Side-chain chemistry at a nanobody interface with a DUF3558 protein

A surface that mixes charged, polar and hydrophobic side chains poses a difficult problem: a binder must cover the greasy patches without stranding polar groups that water would otherwise satisfy. The DUF3558 domain-containing protein of Streptoalloteichus tenebrarius presented such a site, formed from strands, loops and a helix. All structures and effects on binding described here came from computation, with no experimental measurement.

The target sequence was: MCRARGVVARERAVVSASLLAALTLTACSPSVAGDAPPTTPSFSAGASSGAGGAPRVPQALDTSKYQQDPCSMLGVAQLQALNISATGKPRSASTGPACDWSDDNGPSKMFLTLTLVTKGDGMAGLYSRQKNFQLFQPLPPIEGYPAVLADQVDSRKAGSCTAVVAVTDQLVYMTQVQLRSGAHKSDDYSDPCPRTQKIATEVLKNMKAGG

The starting nanobody (VHH) was: QVQLVESGGGLVQAGGSLRLSCAVSGRTVSSFAMGWFRQAPGKEREFVAGISWDGGGTYVADSAKGRFTISRDNAKNSVYLQMDSLKPEDTALYYCAAGEARGPGRSFLLELFDYWGQGTQVTVSS

Co-folded model of the target and the binder:
Amino acid sequence: MCRARGVVARERAVVSASLLAALTLTACSPSVAGDAPPTTPSFSAGASSGAGGAPRVPQALDTSKYQQDPCSMLGVAQLQALNISATGKPRSASTGPACDWSDDNGPSKMFLTLTLVTKGDGMAGLYSRQKNFQLFQPLPPIEGYPAVLADQVDSRKAGSCTAVVAVTDQLVYMTQVQLRSGAHKSDDYSDPCPRTQKIATEVLKNMKAGG
Amino acid sequence: QVQLVESGGGLVQAGGSLRLSCAVSGRTVSSFAMGWFRQAPGKEREFVAGISWDGGGTYVADSAKGRFTISRDNAKNSVYLQMDSLKPEDTALYYCAAGEARGPGRSFLLELFDYWGQGTQVTVSS
């Protein structure tokens, strides 16, 4: 693939007179009109996609179980390990199935929402809008899958974090954590994202295990 | 059934003001995180302003900070966007959106909003 550019040729190079000289090849003048770089953060040239758009998933995961039962994205043992005592409440959000755990007055001191975004443009949609976000931070892949921290408002110091993980090229799930504030605030109130990423990792492990 | 109806759009000269209204029906407005989003032709829909379901926080995108103010009136079951010092780049279709309460409602990613109005056009002439 040639990347065009240089001087448009001046072709009067040589006074030729005698030999069957092969003319120099016409340089491939590829102007790929779609060569505008994506707005990926930083020079992302170290990533597998080079200067491309949103990273692709390595293998599409089957999410059909969770589309029917979104609260099963975390199992009982995982909920116990996360100190979540609230019962998950399933919900049909406009963009896909979700589950809410309202445990802010419980031992985990958080609201947790998992949303399986089935109606949207996947991770590519988030990348296309990243200039509108106060927080857009690509993460190292979670269990091999593309992940970002993203939100319109950067509220990490106010206990809020959203991690987005791509599980197909058209489907992400979002892990949204809001930590309890006030006199009984959680110890990690001003640093919510490590916990959020841990939860996102547990969800993805379930999906990879055949869920 | 939850419905959102925007009003108050129109044509205004640069430097002028408009107030958008979003009337919520079917449920109380305090059941939701509420947001204003906008979309100009050929551009992605973008966040403008948001208010948490408990009223504990208002948020305004950097492009509108100092010029736009979001507010809520529980008695009228409505949310407002006061837009001052309008610029031609504010020209867009403005949408009101509601997301189910998820704690204080500090996430305003558009994927997390469950209900959307049909939009009201704001046009700012230079």
């Amino acid at each position: 693939m040639c990347r065009a550019r240089g001087v448009v040729a001046r072709e009067r190079a040589v006074v030729s007179a005698s030999l069957l000289a092969a003319l120099t090849l016409t340089a491939c003048s590829p102007s790929v009109a779609g060569d505008a770089p994506p707005t990926t953060p930083s020079f992302s040239a170290g990533a597998s996609s080079g200067a491309g758009g949103a990273p692709r998933v390595p293998q599409a995961l089957d999410t059909s179980k969770y589309q029917q039962d979104p609260c099963s994205m975390l199992g009982v043992a995982q909920l116990q390990a996360l100190n979540i005592s609230a019962t998950g409440k399933p919900r049909s959000a406009s963009t896909g199935p979700a589950c809410d755990w309202s445990d802010d007055n419980g031992p985990s001191k958080m609201f947790l929402t998992l949303t399986l975004v089935t109606k949207g443009d996947g991770m590519a949609g988030l990348y296309s809008r990243q200039k509108n976000f106060q927080l857009f931070q690509p993460l190292p892949p979670i269990e091999g899958y593309p992940a970002v921290l993203a939100d319109q408002v950067d509220s990490r110091k106010a206990g809020s974090c959203t991690a987005v993980v791509a599980v197909t090229d058209q489907l992400v799930y979002m892990t949204q954590v809001q930590l309890r504030s006030g006199a009984h605030k959680s110890d990690d109130y001003s640093d919510p994202c490590p916990r959020t990423q841990k939860i996102a990792t547990e969800v993805l492990k379930n999906m990879k295990a055949g869920g | 059934q939850v419905q959102l109806v925007e009003s108050g759009g129109g044509l205004v000269q640069a430097g002028g003001s408009l107030r958008l209204s979003c009337a919520v029906s079917g449920r109380t407005v305090s059941s939701f995180a509420m947001g204003w989003f906008r979309q100009a032709p050929g551009k992605e829909r973008e966040f403008v302003a948001g208010i948490s379901w408990d009223g504990g926080g208002t948020y305004v995108a950097d492009s509108a900070k100092g010029r736009f103010t979001i507010s809520r009136d529980n008695a009228k079951n409505s949310v407002y966007l006061q837009m001052d010092s309008l610029k031609p780049e504010d020209t867009a279709l403005y949408y009101c959106a509601a997301g189910e309460a998820r704690g204080p409602g500090r996430s305003f990613l558009l994927e997390l909003f469950d209900y959307w109005g049909q939009g009201t056009q704001v046009t700012v002439s230079s």

Residues were numbered sequentially along each chain, without an antibody numbering scheme. Each candidate was compared with the parent sequence, the best design up to that point.

The first candidate carried Phe108→Asn in CDR3. The phenylalanine lay against target Gln152 and Val153, and its backbone hydrogen-bonded to Asp151. Predicted affinity fell sharply, and the complex could not be modelled reliably. Asparagine has the same backbone groups, so the missing ring probably mattered.

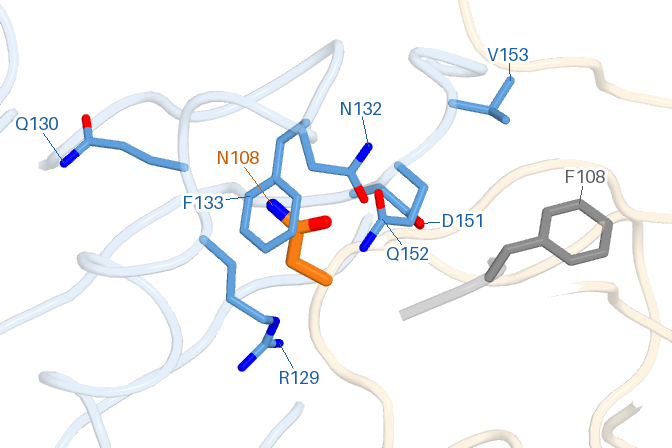
Phe108→Asn overlaid on the parent's pose near target Asp151, Gln152 and Val153, with the old side chain gray, the new one orange and target residues blue. These views use one predicted model apiece and draw its polar contacts as dashes; the description keeps to bonds found in a majority of the models.

Arg102→Pro replaced a CDR3 arginine that sat close to the like-charged target Arg91. Predicted affinity rose, and this candidate became the parent sequence. The proline rested against target Phe111 and Thr113. Relief of repulsion was a likely reason, perhaps aided by a stiffer loop.

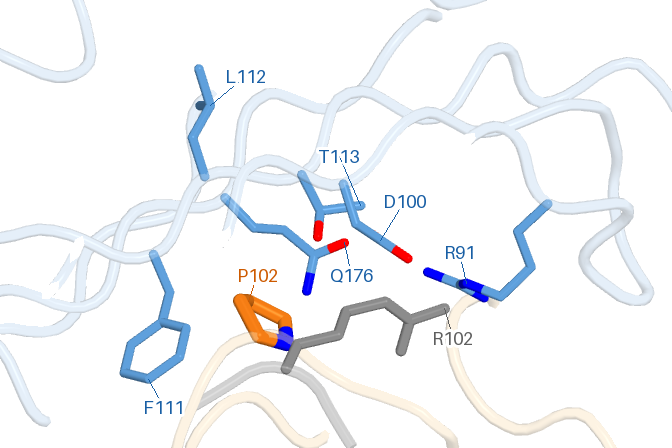
Arg102→Pro with target Arg91, Phe111 and Thr113.

Leu109→Phe + Asp114→Thr altered two CDR3 positions. The leucine nestled among target Phe133, Ala150, Asp151, Thr162 and Met174, while the aspartate hydrogen-bonded to Ser94. The result was a poorer predicted binder. Phe109 kept the leucine's partners and added Gln152, but Thr114 merely touched Arg91, and binder Leu110 lost target Arg129. Crowding or the lost Ser94 bonds could have been responsible.

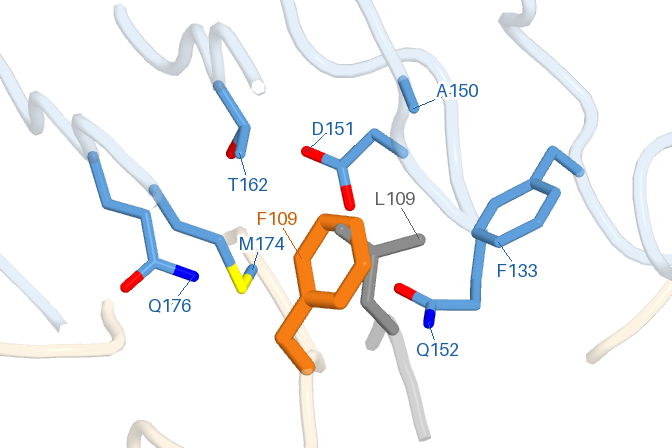
Leu109→Phe with target Phe133, Ala150, Gln152 and Met174.

In Ser107→Asp + Asp114→Tyr, the CDR3 serine had hydrogen-bonded to target Asp151 and Thr162, and the aspartate to Ser94. A steep fall in predicted affinity followed, with no dependable binding arrangement. A carboxylate beside Asp151 would be expected to repel it, although the tyrosine may also have contributed.

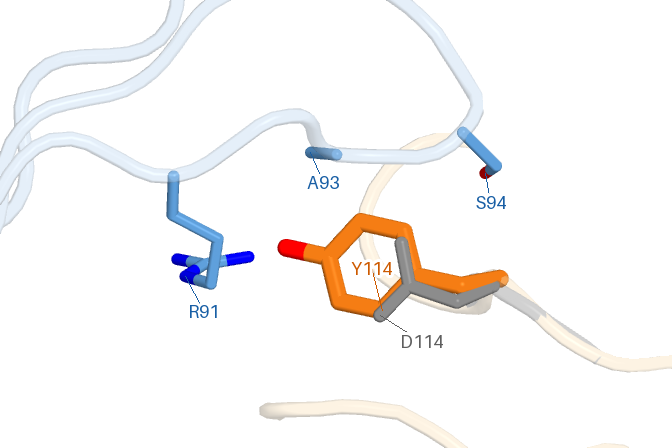
Asp114→Tyr overlaid on the parent's pose near target Arg91, Ala93 and Ser94.

Phe108→Leu + Glu111→Asp + Asp114→Tyr changed the ring beside target Gln152 and Val153, the glutamate salt-bridged to Arg129, and the aspartate bonded to Ser94. This was a much poorer predicted binder, whose placement remained uncertain. The shorter acid might not have reached Arg129, but the three effects could not be separated.

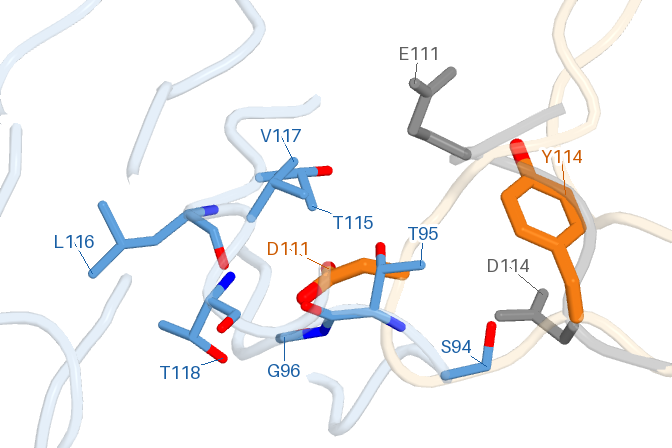
Glu111→Asp + Asp114→Tyr overlaid on the parent's pose near target Ser94, Thr95 and Val117.

Gly103→Leu added a side chain where CDR3 only grazed target Phe111. Predicted affinity fell. The leucine did reach Phe111 and Gln176, so contacts alone did not explain the loss. The loop may have needed a backbone conformation that glycine adopts more easily.

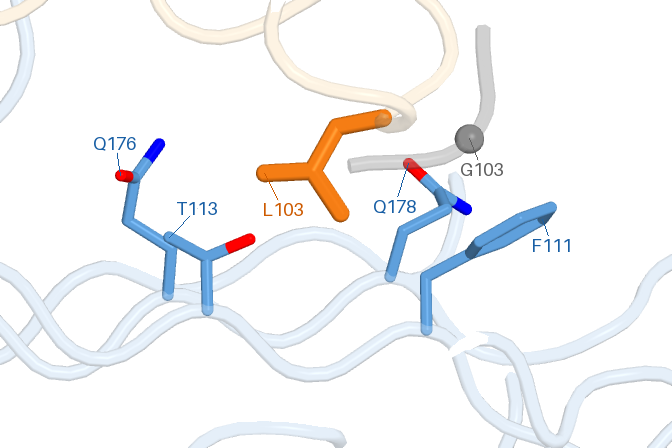
Gly103→Leu with target Phe111 and Gln176.

Ser107→Ala + Phe113→Met removed the hydroxyl serving target Asp151 and Thr162, and replaced a CDR3 residue whose backbone bonded to Ser94. Predicted affinity dropped substantially. Met113 preserved the backbone bond, whereas Ala107 only brushed the serine's partners and binder Leu109 lost Thr162. The missing hydroxyl was the more apparent cause, though it was not tested alone.

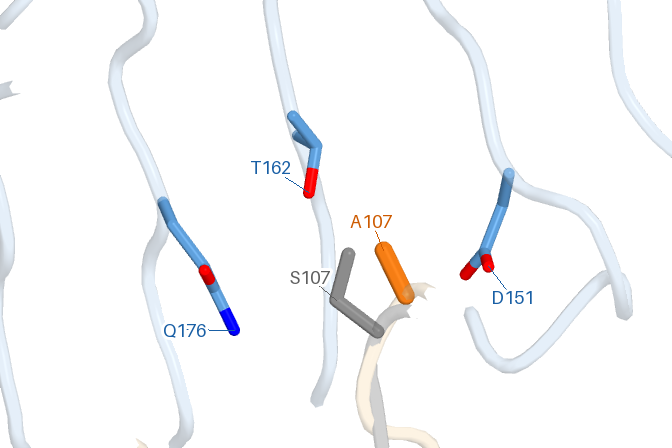
Ser107→Ala with target Asp151, Thr162 and Gln176.

Leu112→Asn put an amide in place of a CDR3 leucine lying against target Met174 and Gln176. The candidate was a poorer predicted binder. Asn112 and binder Ser107 both gained hydrogen bonds to Gln176, but positions 112 and 109 lost Met174. The polar gains apparently did not repay the loss of hydrophobic cover.

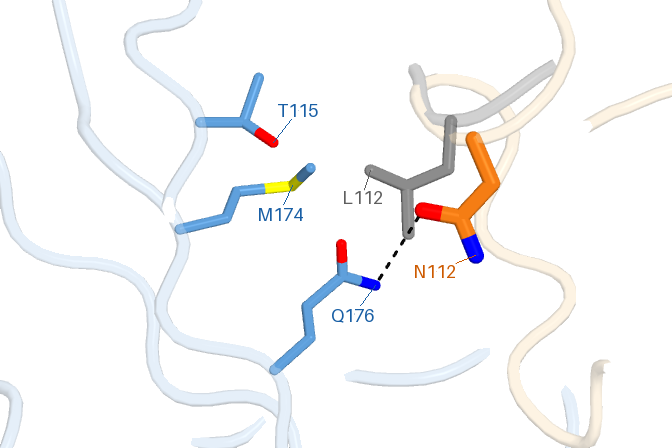
Leu112→Asn with target Thr115, Met174 and Gln176.

Ala33→Lys + Gly55→Asp changed residues in CDR1 and CDR2, neither in consistent contact with the target. Predicted affinity rose, and both mutations entered the parent sequence. Lys33 only skimmed target Gln176, and Asp55 stayed clear. In CDR3, however, Pro104 gained target Phe111, and Arg106 reached Ser155 and hydrogen-bonded to Gln178, although Leu109 lost Thr162. The benefit may therefore have been indirect.

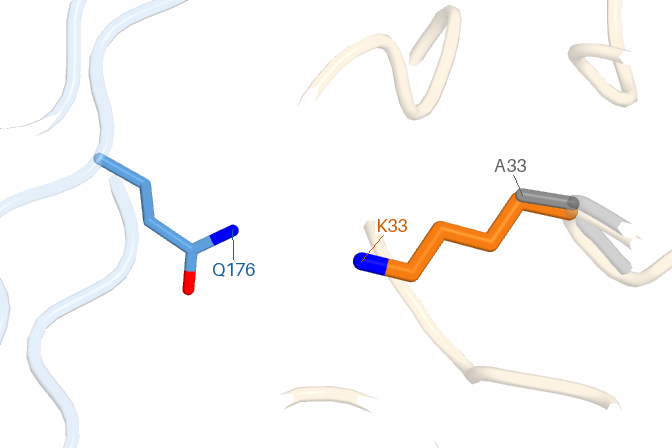
Ala33→Lys with target Gln176.

Phe108→Ile + Leu112→Met exchanged the ring beside target Gln152 and Val153 and the leucine touching Thr115, Met174 and Gln176. The outcome was a far poorer predicted binder, which sat differently on the target. Ile108 made backbone hydrogen bonds to Asp151 and Gln152 but lacked the ring's packing, while Met112 lost Thr115. Hydrophobicity alone was seemingly insufficient to preserve the fit.

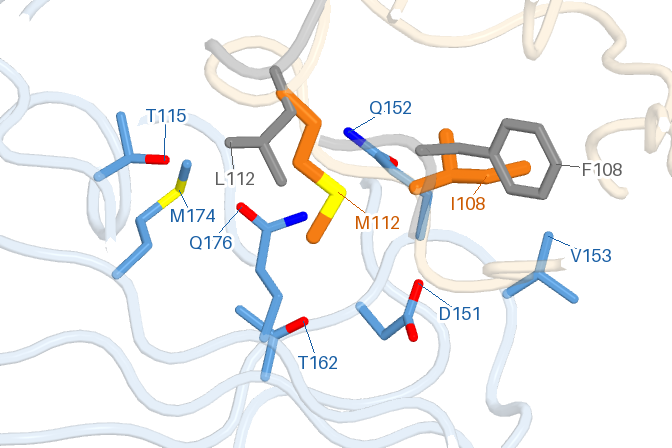
Phe108→Ile + Leu112→Met with target Gln152, Val153, Met174 and Gln176.

Tyr59→Leu + Leu109→Gln involved a CDR2 tyrosine against target Val153 and the leucine among Phe133, Ala150, Asp151 and Met174. Predicted affinity fell heavily, and no trustworthy model of the complex emerged. Burying an amide in that largely hydrophobic pocket was probably costly, though losing the tyrosine could also have mattered.

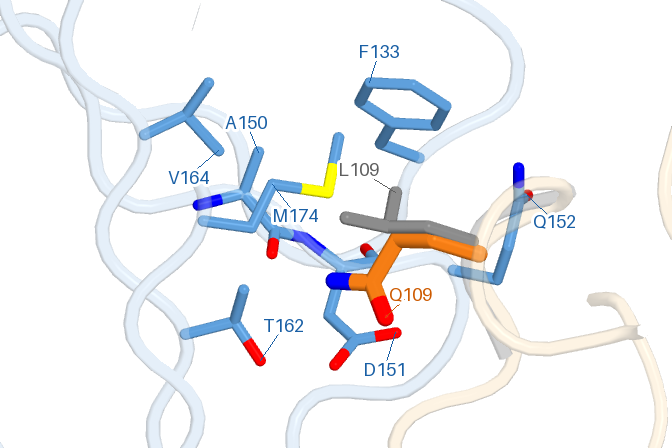
Leu109→Gln overlaid on the parent's pose near target Phe133, Ala150 and Met174.

Ser52→Thr + Trp53→Arg + Gly105→His changed two CDR2 residues and one in CDR3, none with a lasting target contact. This gave a better predicted binder, and all three were carried forward. Thr52 and Arg53 remained off the interface, but His105 lay against target Phe111, Gln176, Val177 and Gln178, and binder Arg106 bonded to the Ala158 backbone. Some packing was lost elsewhere, including Phe108 against target Val153. The imidazole, flat yet polar, plausibly suited this aromatic and amide surface, but its contribution was not isolated.

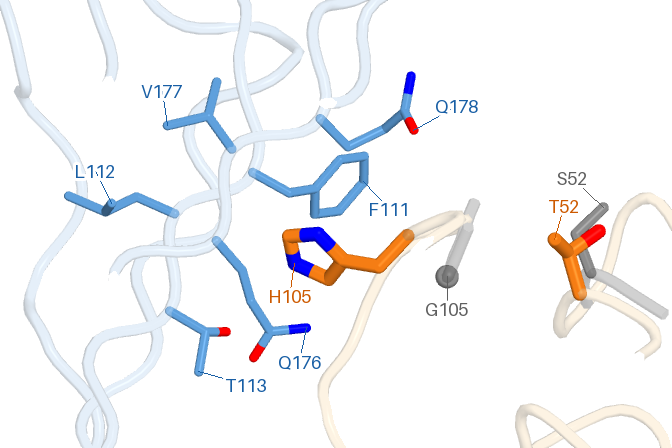
Gly105→His + Ser52→Thr with target Phe111, Gln176, Val177 and Gln178.

Glu100→Ile replaced a CDR3 glutamate in marginal contact with target Arg91. Predicted affinity was essentially unchanged, and the parent sequence was retained. The isoleucine leaned against Arg91, suggesting that modest packing and a loose charge attraction were worth about the same here.

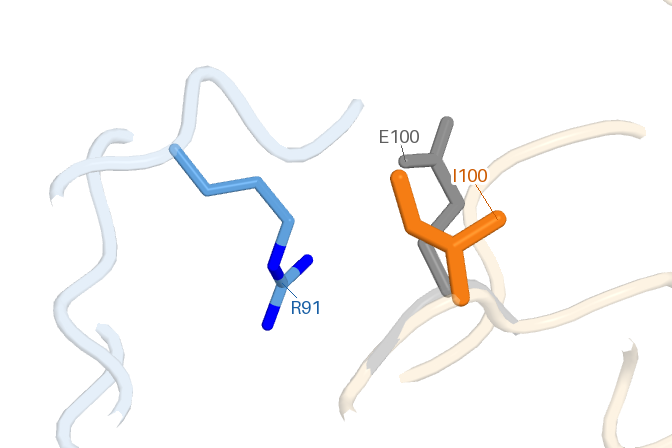
Glu100→Ile with target Arg91.

Gly103→Asp + Pro104→Leu altered the glycine grazing target Phe111 and the proline resting on Phe111 and Gln178. There was a large fall in predicted affinity. Leu104 kept the proline's partners, but Asp103 made no consistent contact. Binder His105 shifted away from Gln178, Ser107 lost its bond to Thr162, and Leu112 lost Met174. The glycine–proline pair probably shaped the loop for its neighbours.

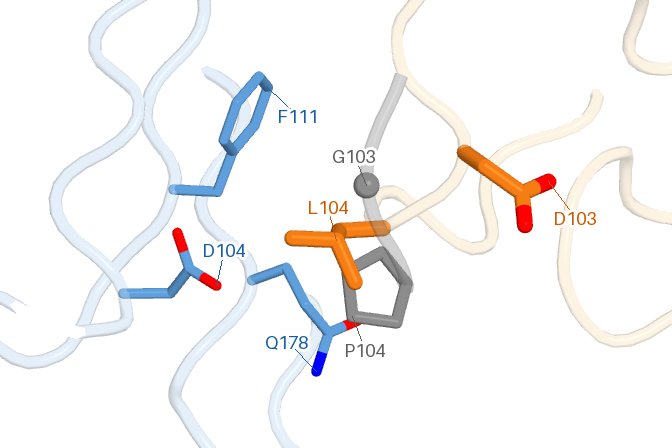
Gly103→Asp + Pro104→Leu with target Phe111 and Gln178.

Asp114→Tyr, on its own, replaced an aspartate that in this parent formed a salt bridge with target Arg91, touched Ala93 and bonded to the Ser94 backbone. It yielded a much poorer predicted binder. The tyrosine lay against Ala93 and Ser94, but both polar links vanished, as did binder Phe113's backbone bond to Ser94. Packing apparently could not replace this polar network, consistent with the earlier candidates mutated here.

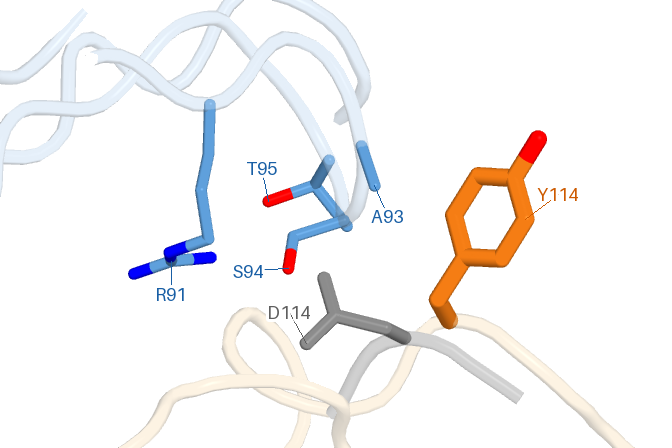
Asp114→Tyr with target Arg91, Ala93 and Ser94.

The best design combined Ala33→Lys + Ser52→Thr + Trp53→Arg + Gly55→Asp + Arg102→Pro + Gly105→His. It was a far better predicted binder than the starting nanobody, with a confidently modelled interface.

Its sequence was: QVQLVESGGGLVQAGGSLRLSCAVSGRTVSSFKMGWFRQAPGKEREFVAGITRDDGGTYVADSAKGRFTISRDNAKNSVYLQMDSLKPEDTALYYCAAGEAPGPHRSFLLELFDYWGQGTQVTVSS

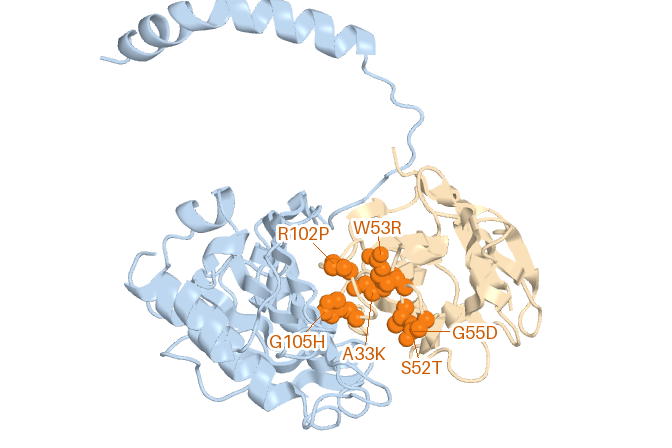
The final complex, with the target pale blue, the binder pale orange and side chains that differ from the start shown as orange spheres.

Overall, the predictions favored an interface carried by CDR3, with framework and CDR2 support around target Arg129, Asn132, Gln134 and Val153. They favored an aromatic ring at binder position 108 beside target Gln152, leucines at 109 and 112 around Met174, and an acid at 114 facing Arg91 and Ser94. With less certainty, since these were changed only in combination, they favored a small hydroxyl at 107 for Asp151 and Thr162, glutamate at 111 for Arg129, and histidine at 105 against Phe111. Pro102, Gly103 and Pro104 appeared to suit the loop's shape. The features to avoid were like charges near target Arg91 or Asp151, polar side chains around Met174, and added bulk that displaced established hydrogen bonds.